Side-chain replacements in a minibinder for RNA 2',3'-cyclic phosphodiesterase

The starting design is a 63-residue, three-helix minibinder set against RNA 2',3'-cyclic phosphodiesterase from an unclassified Hydrogenobaculum. Helix 1 lies along the target's strands, helix 2 meets aromatic and charged side chains, and helix 3 touches one edge. Nothing here is measured in a lab: all structures and outcomes are computed.

Target: MRFFIGIFTTKKLEEHVNRLKNEISDAILGKWVEPQNLHITLQFIGDVEESKRINLLYNLEEISKNLSPFTVSYTGIGAFPNTSKPRILWIGISKGANNLKALANKIIKANAKSGIEPESKPFYPHVSICRIHEITSNKIYPFMRKHKDIFFLEEEISKIALVKSSLTSVGPIYTVVEEFYLKGSDVKA

Starting design: MTKKELDELYDLMFKYFDDEPFEKFIQIYEKYKNSDDPKLKKEFTELFNKVYSQLKELDKKKQ

The two are predicted to dock like this:
Amino acid sequence: MRFFIGIFTTKKLEEHVNRLKNEISDAILGKWVEPQNLHITLQFIGDVEESKRINLLYNLEEISKNLSPFTVSYTGIGAFPNTSKPRILWIGISKGANNLKALANKIIKANAKSGIEPESKPFYPHVSICRIHEITSNKIYPFMRKHKDIFFLEEEISKIALVKSSLTSVGPIYTVVEEFYLKGSDVKA
Amino acid sequence: MTKKELDELYDLMFKYFDDEPFEKFIQIYEKYKNSDDPKLKKEFTELFNKVYSQLKELDKKKQ
Repeated sequence: MRFFIGIFTTKKLEEHVNRLKNEISDAILGKWVEPQNLHITLQFIGDVEESKRINLLYNLEEISKNLSPFTVSYTGIGAFPNTSKPRILWIGISKGANNLKALANKIIKANAKSGIEPESKPFYPHVSICRIHEITSNKIYPFMRKHKDIFFLEEEISKIALVKSSLTSVGPIYTVVEEFYLKGSDVKA
Repeated sequence: MTKKELDELYDLMFKYFDDEPFEKFIQIYEKYKNSDDPKLKKEFTELFNKVYSQLKELDKKKQ
């Protein structure tokens, strides 16, 4: 049973992703992320022992209580591993990227103290939108250049989620285990 | 691992893996293709053996 910690985007970003898909999908043999699955990953956990899963919940509750909501701007199209060999298209984050990095680092450090080993790759905030199997037209390169710095949407990040990923014959299905609201909602109490 | 086995692993990872593991796999896949490092080759062989039969069984059920 696999888990990750992340932030789901609002439906407003879906409209931008649909427009991008309509513009470029004829240049790609691939799999577009379902709208309800658009998210920022803060930490991928993978398989975790039940005792450590309880610590995940505790750590996320403690972190969320002590961190204020912040704004992110979804900006630009990029690719992994790079734009010369695109295998994943993603939407980047400009405003709020450092807040996301700080949040991810807090989560990773807390979970490491609970025996959950961190990933070794650098955190790079993004929203994956398409997984590419094959490029069928060179249109994708000017498409990525055109959208390199395009502003799509600004929104407030006010909650994080522990998400279960269930492997199925059609790929992973995501189920929210629990949502943790950031501080600021409690100011109203 | 043979090229055919690498292509099969790529297709299975592409179809079934979560975004973060797939992103990590893409980076390691590129390193593996360009390296003679025995540790990296062992890591890929172990990944292949661990996931291949499970993912292939899921793929078979879909058909």

Each candidate is compared with the parent sequence, the best design so far. Replacements are always in the binder, and the residues they contact are the target's.

Q: If the parent sequence acquires F14V/P21T/K62N, which way does predicted binding move?

A: Downward. In helix 1, V14 keeps its backbone hydrogen bond to target R131 but leaves G30, K31 and I132, and meets R87. In helix 2, T21 loses proline's packing on target F44, while N62 in helix 3 leaves S169. The pose shifts, and no single replacement can be blamed.

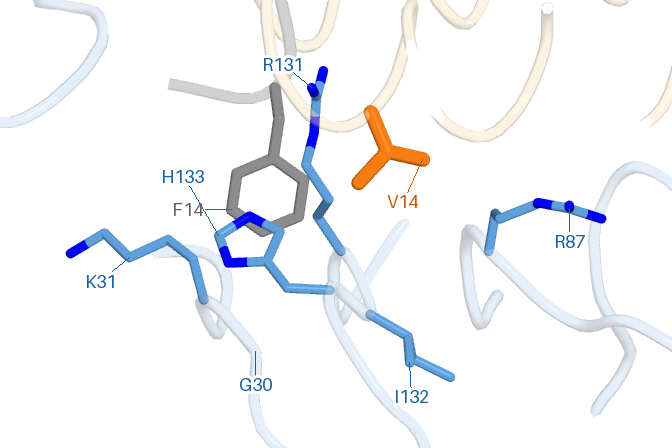
F14V near target G30, K31, R87 and R131 to H133, with the old side chain gray, the new one orange and target residues blue. Only one of the repeated predictions is pictured each time, with dashes for its possible hydrogen bonds; the text counts only contacts that most of the models share.

Q: Is the binder predicted to be worse after F14L/Y16N/D18M/K24Y?

A: Yes, far worse. No reliable pose emerges. The parent's Y16 rests on target L167 and S169, loop residue D18 hydrogen-bonds to S165, and K24 pairs with E119. Removing two charges and two aromatic rings together may cost too many contacts.

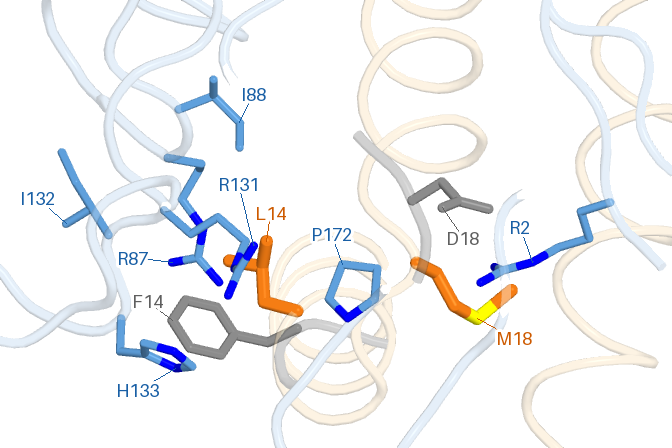
F14L and D18M with target R2, R87, I88, R131 to H133 and P172.

Q: True or false: Q54E changes predicted binding very little.

A: False; it improves, and Q54E is carried forward. Neither side chain at this helix 3 position touches the target steadily, and binder Y16 loses its packing on S169. The contacts do not explain the gain.

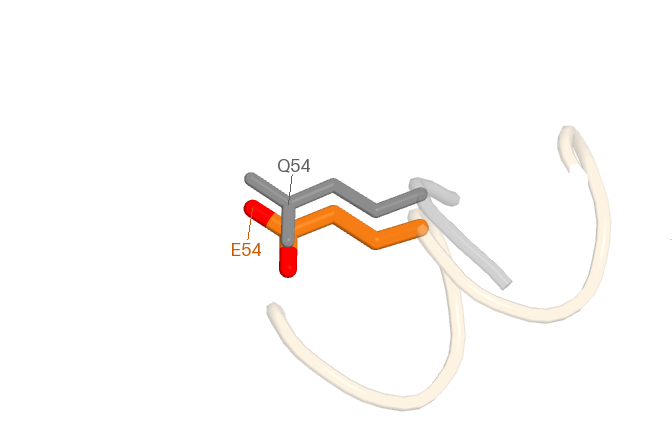
Q54E, with the old binder laid onto the new pose and no target residue close enough to draw.

Q: How does F14I/K15E/E20F/K62L stack up against the parent sequence on predicted binding?

A: Far behind, with no dependable placement on the target. Among the changes, K15E reverses a charge at the edge of the interface, and E20F puts a ring that cannot hydrogen-bond where glutamate bonds to target T41. Neither is tested alone.

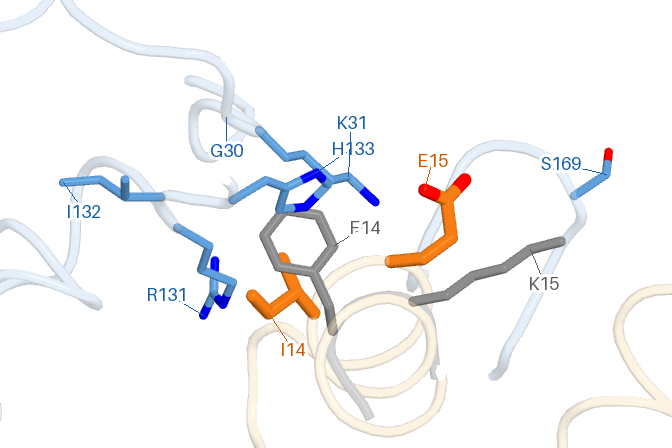
F14I and K15E with target G30, K31, R131 to H133 and S169.

Q: Is P21V/F22M/E30Q predicted to be beneficial, detrimental or neutral?

A: Strongly detrimental, and the pose is uncertain. All three sit in helix 2, where P21 packs on target F44, F22 lies against I88 and R131, and E30 pairs with R87. Neutral glutamine cannot make that salt bridge, which may contribute.

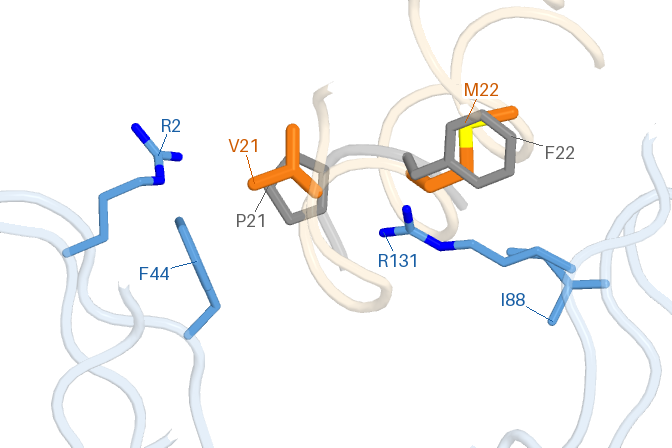
F22M and P21V with target R2, F44, I88 and R131.

Q: With F17L/E30D, which way is binding expected to move?

A: Upward, and both are kept. Loop residue 17 holds its backbone hydrogen bond to target R131. The shorter D30 stays on P81 but switches its salt bridge from R87 to K85, so an acid still faces this basic patch. Binder Q27 also gains packing on F80.

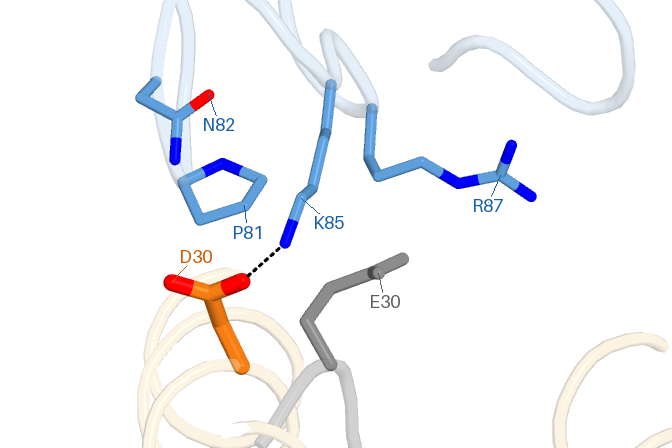
E30D with target P81, N82, K85 and R87.

Q: Does Y10W/I26M make a worse binder in the prediction?

A: Yes, much worse. In helix 1, Y10 hydrogen-bonds to target R87 and the I132 backbone, whereas the bulkier W10, lacking the hydroxyl, only packs on H133. In helix 2, M26 keeps R87 but leaves P81. Binder E20 also loses its bonds to H39 and T41, suggesting the disturbance spreads.

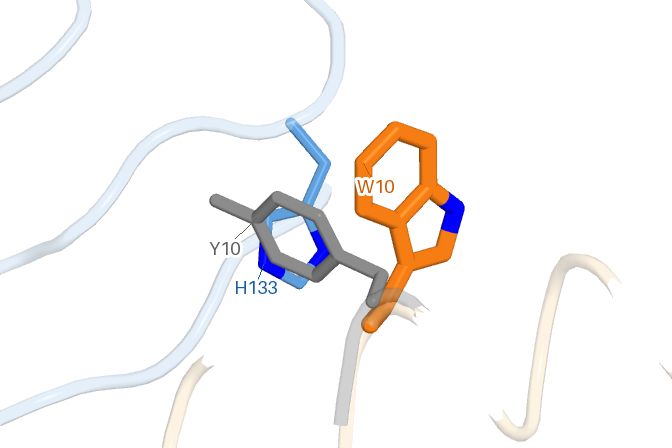
Y10W beside target H133, with the old binder laid onto the new pose.

Q: True or false: I26V makes little difference to modelled binding.

A: True, and the parent sequence stays. Valine keeps target P81 and R87 and adds F80, so this patch seems to accept either branched hydrophobic residue.

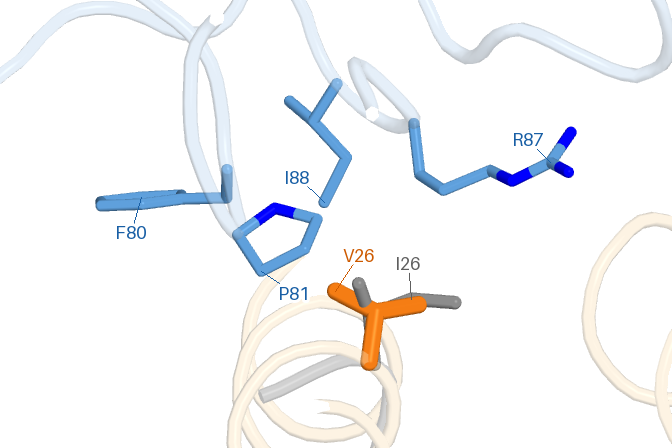
I26V with target F80, P81, R87 and I88.

Q: Where does K62A stand against the parent sequence on predicted binding?

A: Roughly level, so it is not adopted. Lysine only grazes target L167 and T168, while alanine rests on S169. A long, charged side chain seems unnecessary at this end of helix 3.

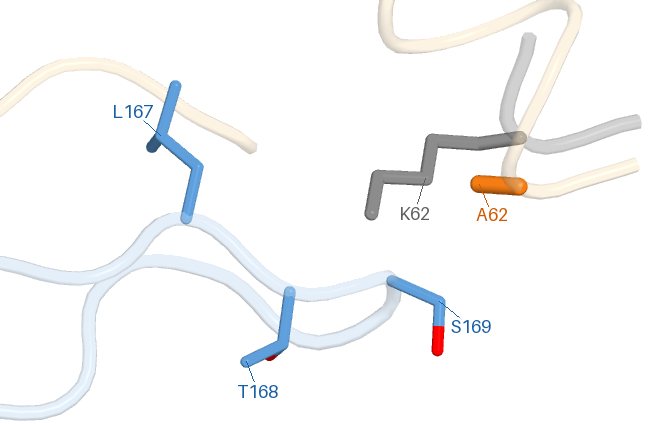
K62A with target L167, T168 and S169.

Q: Which label fits the prediction for F14V/P21S/L58I: beneficial, detrimental or neutral?

A: Beneficial, and all three are carried forward. V14 packs more narrowly than phenylalanine, on target G30 and H133, and retains the R131 backbone bond. S21 only brushes R2 and F44, while I58 in helix 3 adds T168 to L167. Binder D18 moves onto L167 and Y174. F14V also appears in an earlier losing candidate, so the accompanying residues seem to matter.

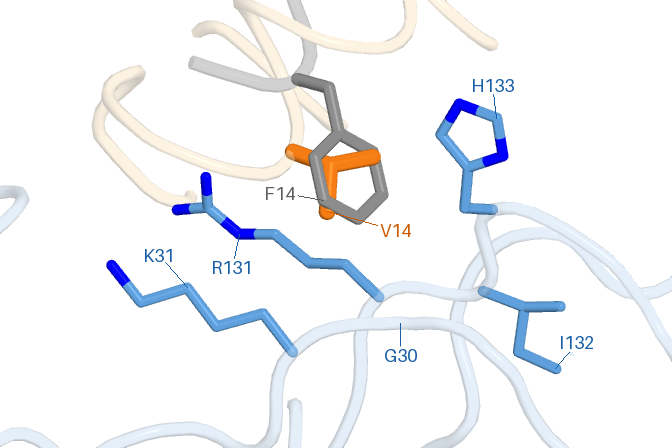
F14V with target G30, K31 and R131 to H133.

Q: If the parent sequence takes on Y16V/L17Y/E23S/I58Y, where does predicted binding go?

A: Sharply downward. Residues 16, 17 and 58 all end up against target L167, leaving S169 and T168 behind. In helix 2, E23 packs on F80 and I88, pairs with K121 and hydrogen-bonds to H126. Serine, probably too short for that reach, hardly meets I88.

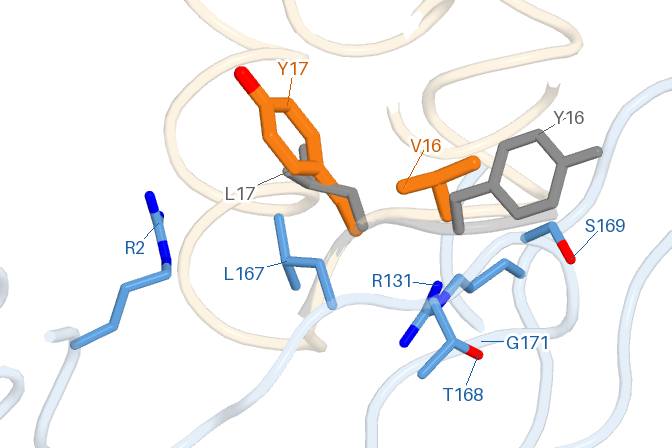
Y16V and L17Y with target R2, R131, L167 to S169 and G171.

Q: Is binding expected to be worse after D11N/M13Q/E20I?

A: Yes. In helix 1, N11 packs on target H133 without aspartate's hydrogen bond, and Q13 loses the backbone bond to R131. I20 still packs on F4, T41 and F44 but cannot hydrogen-bond to H39 or T41. Packing alone may not make up for these polar contacts.

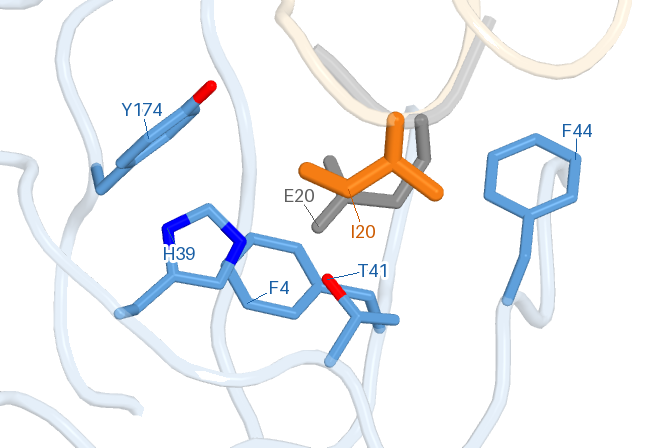
E20I with target F4, H39, T41, F44 and Y174.

Q: True or false: D11S/I26V/F44Y/K62A leaves predicted binding nearly unchanged.

A: False; it improves, and all four are kept. The small S11 preserves the hydrogen bond to target H133, V26 adds F80 and I88, and A62 stays on S169. Binder residue 44, in helix 3, makes no steady contact in either form. I26V and K62A are each neutral alone on an earlier parent, so the source of the gain is unclear.

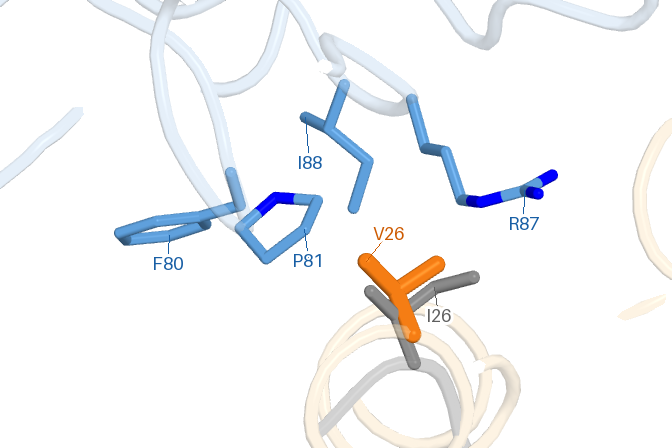
I26V with target F80, P81, R87 and I88.

Q: How does Y10W/K15S/F22Q compare with the parent sequence on modelled binding?

A: It falls behind. W10 keeps the bond to the target's I132 backbone but again lacks the one to R87. S15 retains its backbone bond to K31. Polar Q22 hydrogen-bonds to R131 but leaves hydrophobic I88, which may prefer a ring.

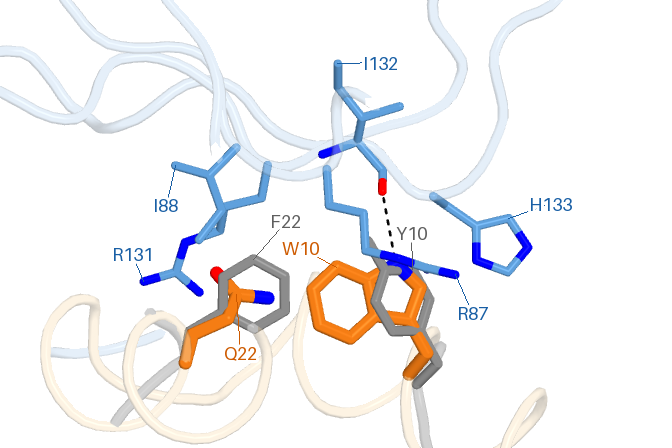
Y10W and F22Q with target R87, I88 and R131 to H133.

Q: Is Y10R/L17V/D30N/I58Y computed to be beneficial, detrimental or neutral?

A: Highly detrimental. R10 loses tyrosine's hydrogen bonds and brings a positive charge beside target R87, while N30 gives up salt bridges to K85 and R87. Both plausibly suit this basic patch poorly. V17 loses the R131 backbone bond, and new bonds from Y58 to the T168 and S169 backbone do not rescue the candidate.

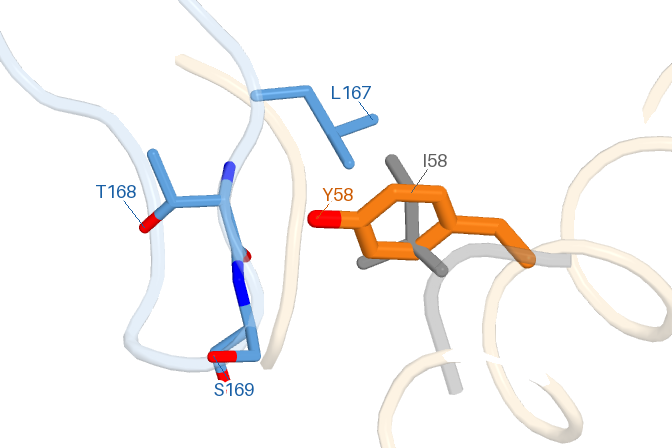
I58Y with target L167, T168 and S169.

Q: Which direction does S11T/Y16I/E20L/E23A send predicted binding?

A: Steeply downward. T11 keeps the bond to target H133, and I16 spreads over L167 to S169. However, L20 cannot hydrogen-bond to H39 or T41, and A23 loses H126, S128 and F80. Removing both helix 2 glutamates is a plausible cause.

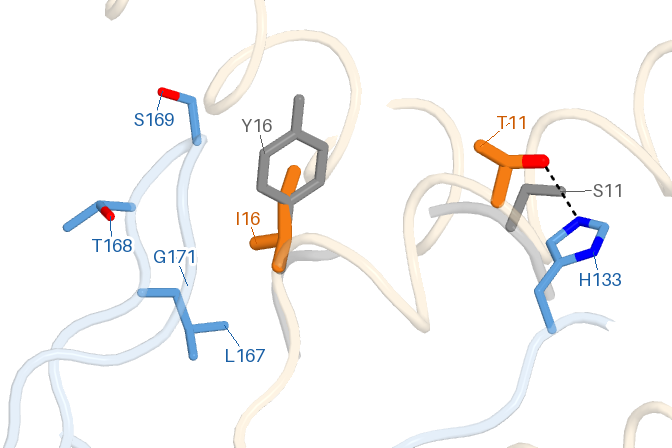
Y16I and S11T with target H133, L167 to S169 and G171.

Q: Is the binder predicted to be worse with L17M/F22H?

A: No, about the same, and the parent sequence stays. M17 trades the backbone bond to target R131 for packing on R2 and L167. H22 packs on I88 and R131 as phenylalanine does, suggesting another flat ring can serve.

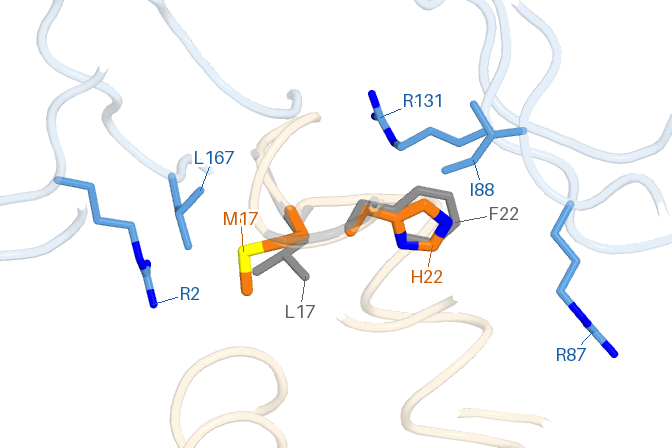
L17M and F22H with target R2, R87, I88, R131 and L167.

The best design carries D11S/F14V/F17L/P21S/I26V/E30D/F44Y/Q54E/L58I/K62A. It is predicted to bind far better than the start, with a confidently modelled interface.

Final design: MTKKELDELYSLMVKYLDDESFEKFVQIYDKYKNSDDPKLKKEYTELFNKVYSELKEIDKKAQ

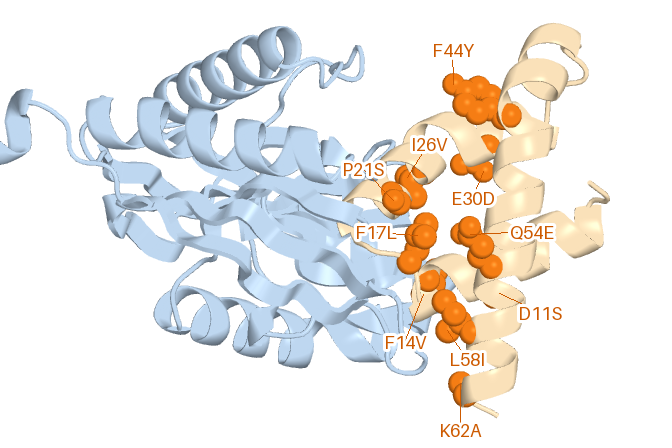
The whole final complex, with the target pale blue, the binder pale orange and side chains that differ from the start as orange spheres.

The predictions favor acids facing the target's basic and polar groups. Binder E20 bonds to target H39 and T41, E23 to H126 and S128, and D30 to K85 and R87. Binder D19 pairs with target R131, and D18 and E54 with R2. In helix 1, they favor tyrosine at 10, against target R87 and I132, a small hydrogen-bonding residue at 11 for H133, and a backbone placed to bond with R131 and K31.

For packing, they favor a ring at binder 22 against target I88 and R131, and branched hydrophobic residues at 26, on F80 and P81, and at 58, on L167. Valine can serve at 14 and alanine at 62. The changes to avoid, though seen only in combinations, are tryptophan or arginine at 10, hydrophobic residues at 20, short side chains at 23 and loss of the charge at 30.